Biochemist: A proline, the second of an adjacent pair, sits amid the site on our target, a DUF2249 domain-containing protein from unclassified Sulfurospirillum.

The target reads: MSELKQEIKVEGATVAFYTYKENDFEVIEFDSSSCVPPEPMINAMLGLELLKHSQMKLVMINHRSPVGLYPKIAEHFQTKESVLADGRVKVEVFYKEGVSDKADLSDKSCNG

The starting 76-residue minibinder reads: NAVDELVELMRPFISSEGERELRRNLEELAKDPEKARQIEQIVAFFRRKAASKSTSRRELRLYAKYIRMLAASGLN

The two are predicted to dock like this:
């Protein structure tokens, strides 16, 4: 028990979000493995908004590889995907080297 | 149809220009049966959240923002 996960409130989230420390990283984690569209992507975008600097990362647990996520975030983020023992997918998302600005995924001209 | 329904549900939370862009993107996507099913899932999601007394207008604006983004990028 080297890391204590603490639940945090995230406005609009449809699943619980947690924070903890791992190797110099401040981690924001959520599990969307029981969600259906559009919830995994909504939760991922909300989580990315919480990444304030290069020593933070988002961890997404999902029932399959979120292939639609990767091109949406590739401008500012890099990712690492692995498969958990139970077959679920773990995706780690963090800023590319030299980029620490918060990603604004509404940057397209959606004047709502 | 699902495109009309989603646009109507989201209209209070988006601009007139955002509404036109959303409709254009959804109409193109709906030509693909898999994407049409995803649009139906998104309609069900938004309707459920809009009907919930625990969902604030700010949250509905957030959902509308991300749904528009998803539609613009092909619902991938």
């Amino acid at each position: 028990m080297s890391e204590l996960k603490q639940e945090i409130k995230v406005e609009g989230a449809t699943v619980a979000f947690y924070t903890y420390k791992e190797n110099d990283f401040e981690v924001i984690e959520f599990d969307s493995s029981s969600c259906v569209p559009p919830e995994p992507m909504i939760n991922a975008m909300l989580g990315l908004e919480l990444l304030k600097h290069s020593q933070m990362k988002l961890v997404m647990i999902n029932h399959r590889s979120p292939v639609g996520l990767y091109p949406k975030i590739a401008e500012h983020f890099q990712t690492k995907e692995s498969v958990l023992a139970d077959g679920r997918v773990k995706v780690e998302v963090f800023y590319k080297e030299g980029v620490s600005d918060k990603a604004d995924l509404s940057d397209k001209s959606c004047n709502g | 149809n699902a495109v009309d329904e989603l646009v109507e549900l989201m209209r209070p939370f988006i601009s007139s220009e955002g509404e036109r862009e959303l409709r254009r993107n959804l109409e193109e996507l709906a030509k693909d049966p898999e994407k049409a099913r995803q649009i139906e899932q998104i309609v069900a999601f938004f309707r459920r959240k809009a009907a919930s007394k625990s969902t604030s207008r700010r949250e509905l604006r957030l959902y509308a923002k991300y749904i528009r983004m998803l539609a613009a990028s092909g619902l991938n």

Structural biologist: That is target Pro38, which faces the binder's third helix; the fourth helix supplies most other contacts. All structures and binding outcomes here are computed, not measured.

Biochemist: What does Ser15Gln/Phe45Val do?

Structural biologist: It is predicted to diminish binding sharply. In the third helix, Phe45 rests against target Thr14, Pro38, Glu39 and Ile42, whereas valine only grazes Val36 and Glu39, and the binder shifts. Loop position 15 makes no lasting contact, so I suspect the missing ring.

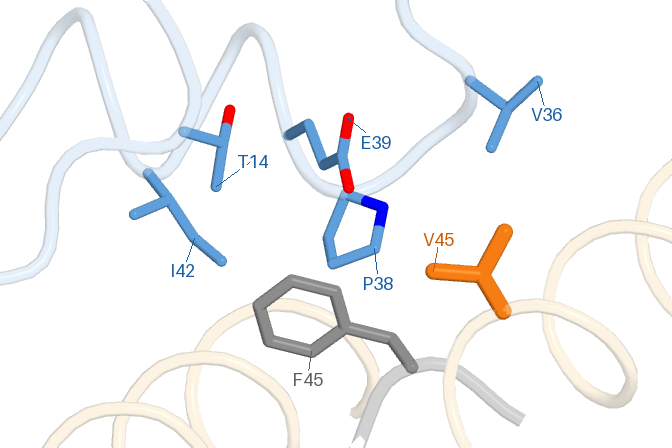
Phe45Val near target Pro38, Glu39 and Ile42, with the old side chain gray, the new one orange and target residues blue. Dashes in these pictures mark polar contacts in a single prediction; the description keeps to bonds found in a majority of the models.

Biochemist: And Arg48His/Tyr66Arg?

Structural biologist: That gives a poorer predicted binder. Histidine loses Arg48's salt bridge to target Glu39. In the fourth helix, Arg66 pairs with target Glu49 and keeps Met45, but gives up tyrosine's contact with Leu46. Either loss could matter.

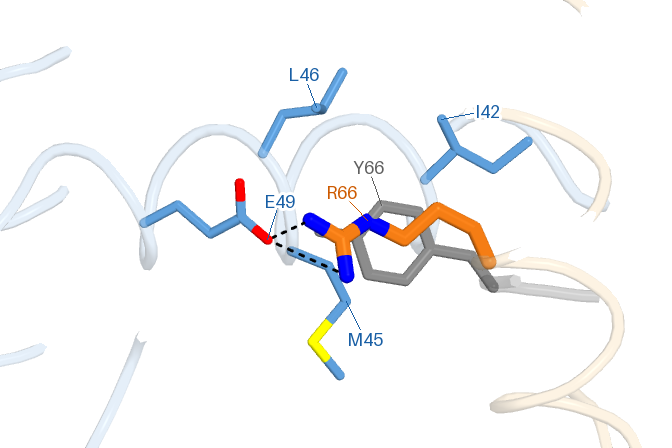
Tyr66Arg beside target Met45, Leu46 and Glu49.

Biochemist: How about Glu21Gln/Ile42Met?

Structural biologist: Predicted binding is essentially unchanged. Methionine reaches target Pro37 as well as Pro38, while position 21, in the second helix, loses a faint touch on target Cys110. The binder shifts, trading some contacts for others.

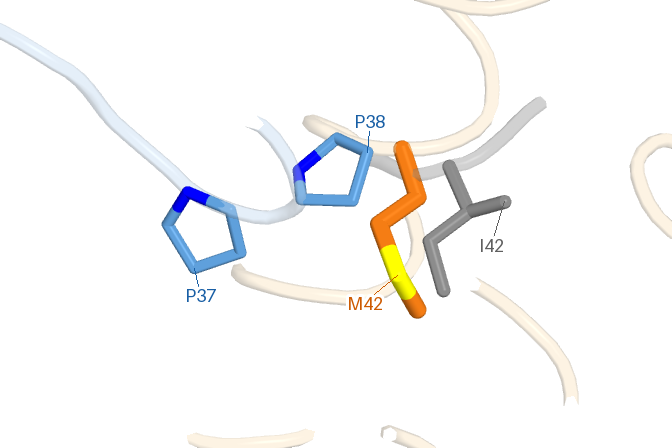
Ile42Met beside target Pro37 and Pro38.

Biochemist: What about Glu59Met/Ser73Ala?

Structural biologist: This pair is predicted to boost binding and becomes the working design. Met59 still lies against target Glu11 and Gly12, though without glutamate's hydrogen bond to the Gly12 backbone. Ala73 trades serine's hydrogen bond with target Lys72 for packing on Gly68, and the binder resettles. Removing a negative charge beside target Glu11 may help, but neither change appears alone.

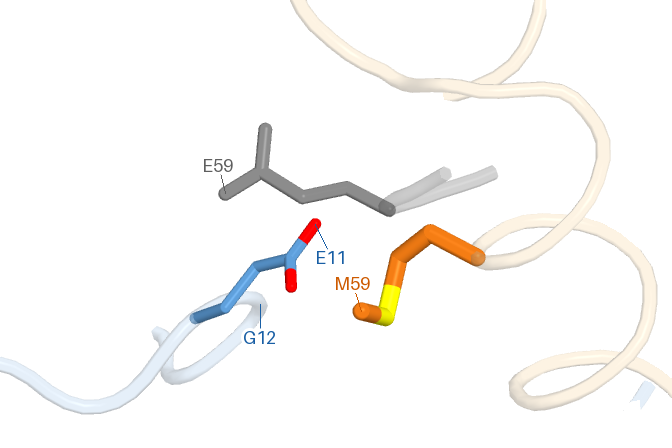
Glu59Met beside target Glu11 and Gly12.

Biochemist: From there, Phe13Tyr/Leu70Gly?

Structural biologist: The variant is a much poorer predicted binder. Leu70 covers target Pro38 and Met41; glycine merely brushes target Lys72. Position 13 stays clear of the target. Glycine probably costs both nonpolar packing and stability in the fourth helix.

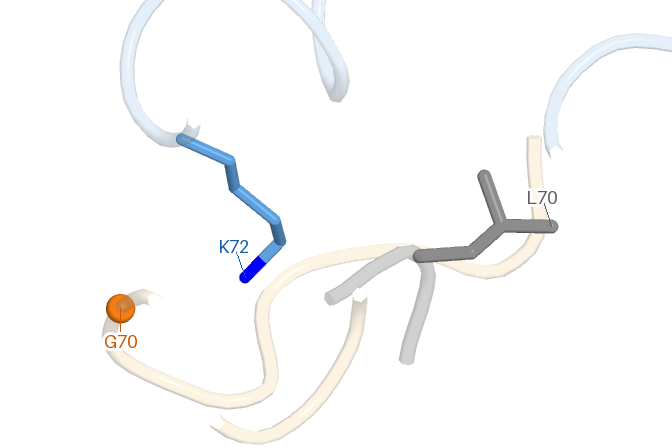
Leu70Gly near target Lys72, with the old binder laid onto the new pose.

Biochemist: What happens with Phe45Ile/Arg61Lys?

Structural biologist: It is predicted to diminish binding greatly. The complex cannot be modelled reliably, so the new contacts are unknown. Arg61 has no stable target contact to lose, which points toward Phe45: branched isoleucine may not replace a flat ring.

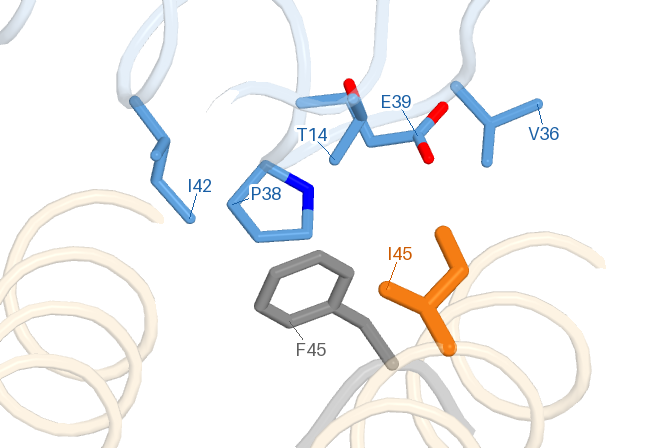
Phe45Ile with target Pro38, Glu39 and Ile42.

Biochemist: And Tyr66Trp/Ala72Lys?

Structural biologist: A poorer predicted binder results. Tryptophan adds target Leu46 and Glu49 to tyrosine's contacts with Ile42 and Met45. The binder's new lysine loses alanine's light touch on target Lys72, and terminal Asn76 loses several contacts. Wider coverage need not mean a better fit, though either change could be responsible.

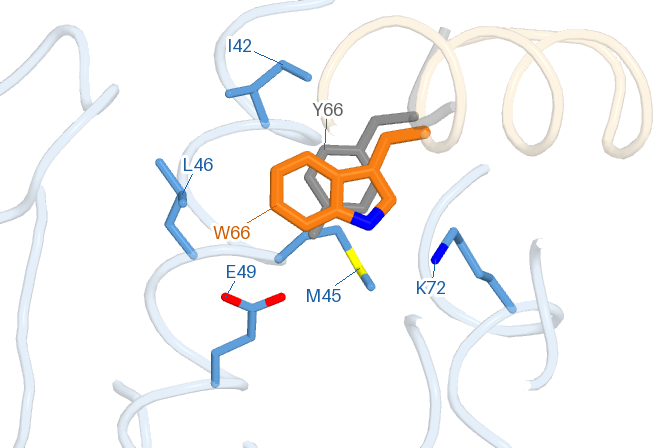
Tyr66Trp among target Ile42, Met45, Leu46 and Glu49.

Biochemist: How does Phe45Leu/Asn76Val fare?

Structural biologist: It is predicted to diminish binding severely. Leucine keeps target Glu39 but loses Pro38 and Ile42. Asn76 hydrogen-bonds to target Arg64 and the backbone of Ser65, Val67 and Gly68, while valine, with no polar side chain, only skims target Met41 and Gly68. Both losses plausibly contribute.

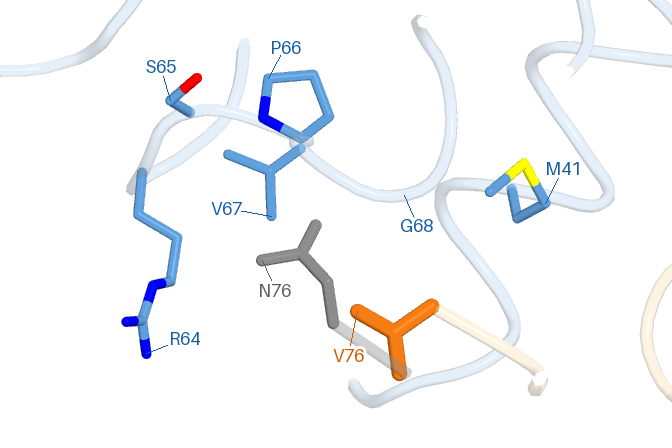
Asn76Val near target Arg64 through Gly68.

Biochemist: What of Ile42Trp/Ala73Leu?

Structural biologist: This is a poorer predicted binder. Tryptophan touches only Pro38 of the target's proline pair, and leucine meets target Lys72 instead of Gly68. The binder shifts, taking its Ile67 and Leu70 off target Pro38. The added bulk may disturb a close fit.

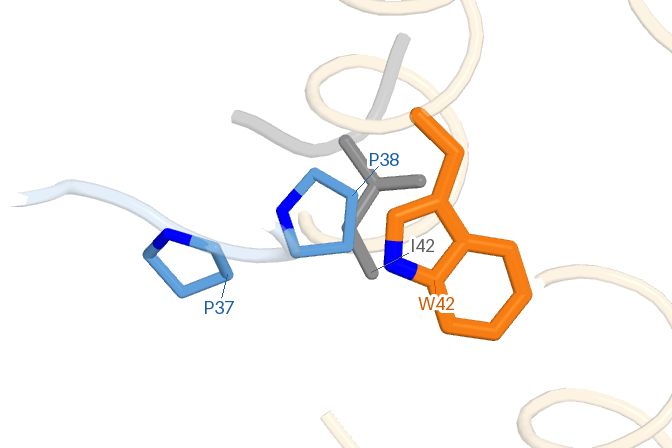
Ile42Trp beside target Pro37 and Pro38.

Biochemist: And Leu70Gly/Ala73Ser?

Structural biologist: The combination is predicted to diminish binding steeply. Gly70 loses target Pro38 and Met41, and Ser73 scarcely reaches target Val67. As the binder moves, Arg58 and Met59 let go of target Glu11. Both glycine variants fare badly, suggesting that Leu70 helps seat the helix.

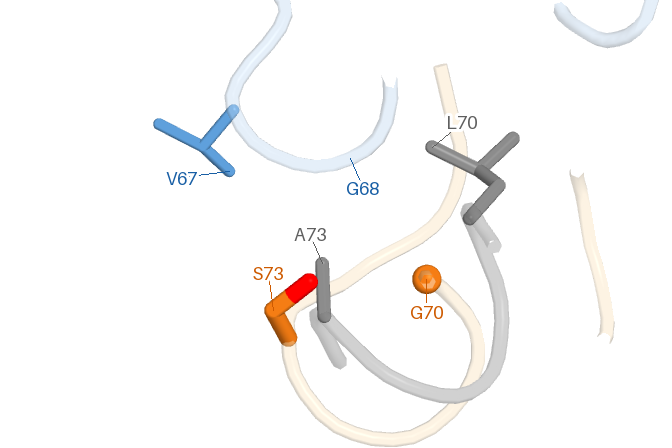
Leu70Gly/Ala73Ser near target Val67 and Gly68, with the old binder laid onto the new pose.

Biochemist: What does Met59Ala/Ile67Val give?

Structural biologist: A far poorer predicted binder. Alanine hardly reaches target Glu11 and Gly12, and valine loses isoleucine's contact with target Pro38. Both fourth-helix side chains are shortened, probably leaving gaps.

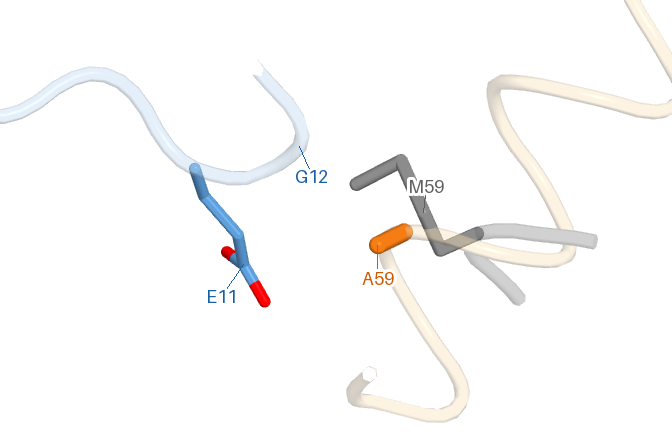
Met59Ala beside target Glu11 and Gly12.

Biochemist: How about Ile42Ala/Met59Leu?

Structural biologist: These changes are predicted to diminish binding. Leucine preserves methionine's contacts with target Glu11 and Gly12, but alanine loses target Pro37 and only grazes Pro38. Binder Leu70 also leaves that proline. Alanine looks too small, although leucine may share the blame.

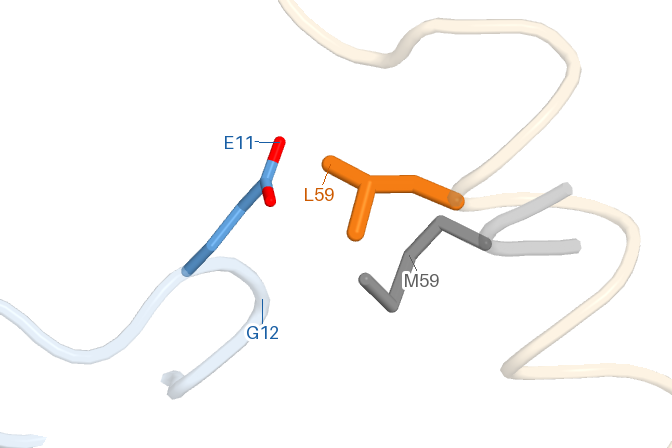
Met59Leu beside target Glu11 and Gly12.

Biochemist: And Glu34Tyr/Leu62Met?

Structural biologist: It makes a poorer predicted binder. Methionine firms up leucine's faint contact with target Leu46, while position 34, in the third helix, stays marginally in touch with target Arg64. The contacts don't explain this result.

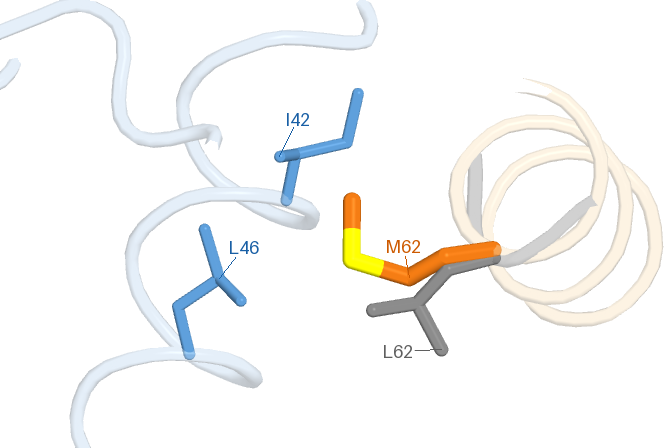
Leu62Met near target Ile42 and Leu46.

Biochemist: What about Tyr66Phe/Ala72Leu?

Structural biologist: That is predicted to diminish binding substantially. Phenylalanine keeps tyrosine's packing on target Ile42 and Met45, leucine loses alanine's slight contact with target Lys72, and binder Asn76 slips from target Pro66 and Val67. The missing hydroxyl or the bulk at 72 might matter, but these modest losses hardly explain so large a drop.

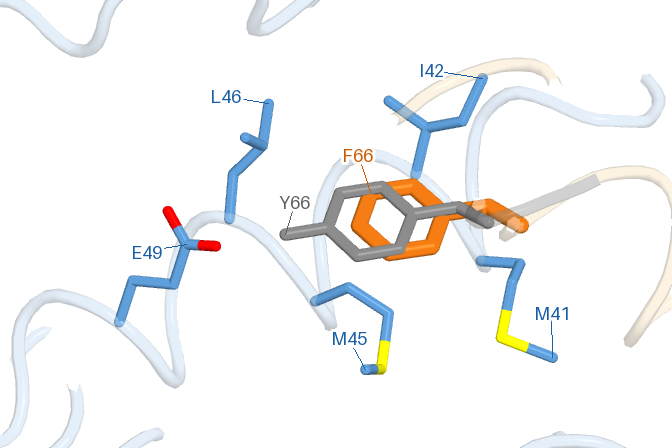
Tyr66Phe among target Ile42, Met45, Leu46 and Glu49.

Biochemist: And Glu34Leu/Arg58Val?

Structural biologist: The result is a much poorer predicted binder. Valine cannot form Arg58's salt bridge with target Glu11, and lands on target Leu105 and Ser106 as the binder docks differently. Position 34 loses only a faint touch on target Arg64, so the charge pair may help orient the fourth helix.

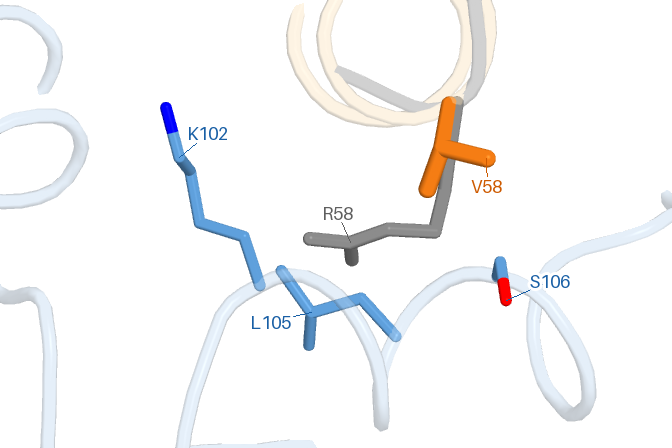
Arg58Val near target Leu105 and Ser106, with the old binder laid onto the new pose.

Biochemist: What does Ile42Val/Ala72Ser do?

Structural biologist: It is predicted to boost binding, and both changes enter the working design. Valine, one carbon smaller, still covers target Pro37 and Pro38. Serine's hydroxyl turns a light touch on target Lys72 into a hydrogen bond. Binder Asn76 also rearranges, bonding backbone to backbone with target Val67 and Gly68. Serine's bond is a plausible reason, but its effect cannot be separated from valine's.

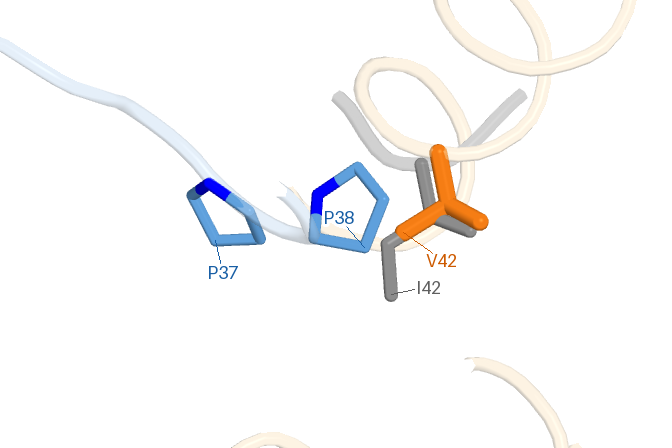
Ile42Val beside target Pro37 and Pro38.

Biochemist: On that background, Gln38Leu/Phe45Ile?

Structural biologist: They are predicted to diminish binding heavily. Beforehand, binder Gln38 leans on target Pro37, and Phe45 on Pro38, Glu39 and Ile42; afterward, no trustworthy arrangement emerges. Every variant replacing Phe45 fares very badly, whatever the accompanying change, which implicates the ring.

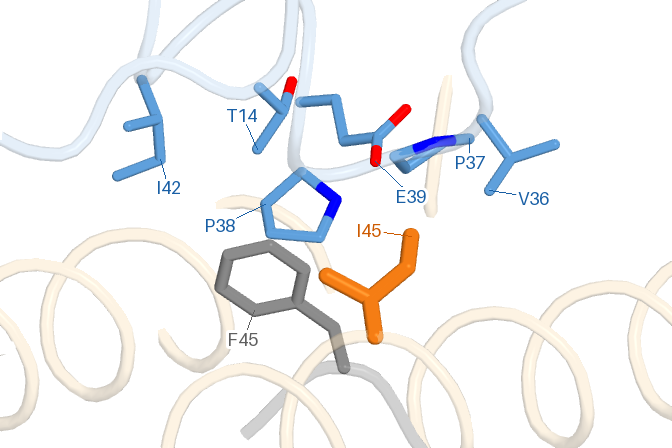
Phe45Ile with target Pro37, Pro38, Glu39 and Ile42.

Biochemist: And Glu21Met/Arg68Met?

Structural biologist: Predicted binding stays about level, so the working design stands. Neither position holds a target contact before or after, and binder Asn76 simply exchanges hydrogen-bond partners.

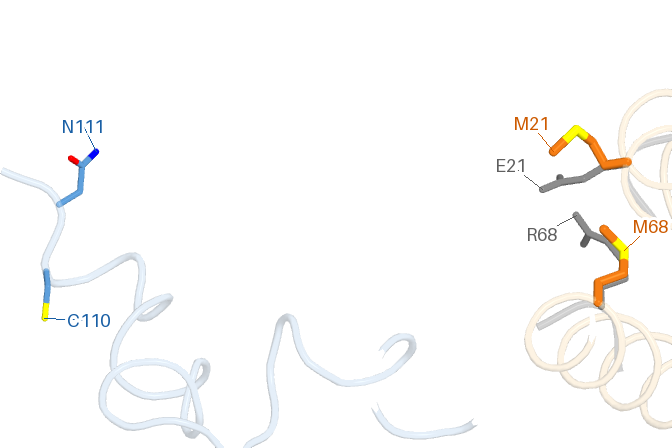
Arg68Met/Glu21Met with target Cys110 and Asn111.

Biochemist: Which design comes out best?

Structural biologist: The one carrying Ile42Val/Glu59Met/Ala72Ser/Ser73Ala, a far better predicted binder than the start, with a confidently modelled interface.

Its sequence is: NAVDELVELMRPFISSEGERELRRNLEELAKDPEKARQIEQVVAFFRRKAASKSTSRRMLRLYAKYIRMLASAGLN

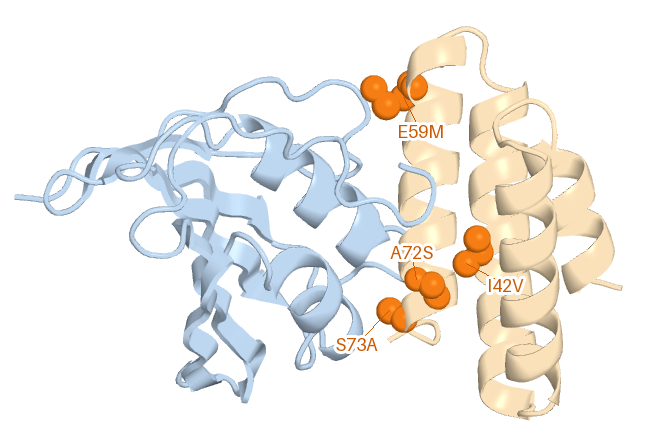
The final complex, with the target pale blue, the binder pale orange and side chains that differ from the start as orange spheres.

Biochemist: So what does this target want?

Structural biologist: The predictions favor nonpolar cover around its Pro38, Met41 and Ile42, supplied by binder Phe45, Ile67 and Leu70, with a medium-sized side chain such as valine at 42. Binder Tyr66 lies across target Ile42, Met45 and Leu46, and in the final model hydrogen-bonds to Glu49. Methionine at 59 suits target Glu11 and Gly12, as small alanine at 73 suits target Gly68.

Around that core they favor polar partners: Arg58 for target Glu11, Arg48 for target Glu39, Ser72 for target Lys72, and Asn76 for the target backbone around Val67. They argue against losing the ring at 45, glycine at 70, very large or very small residues at 42, shortening 59 and 67, and bulk at 72 or 73. Since every variant pairs two changes, each preference remains an inference.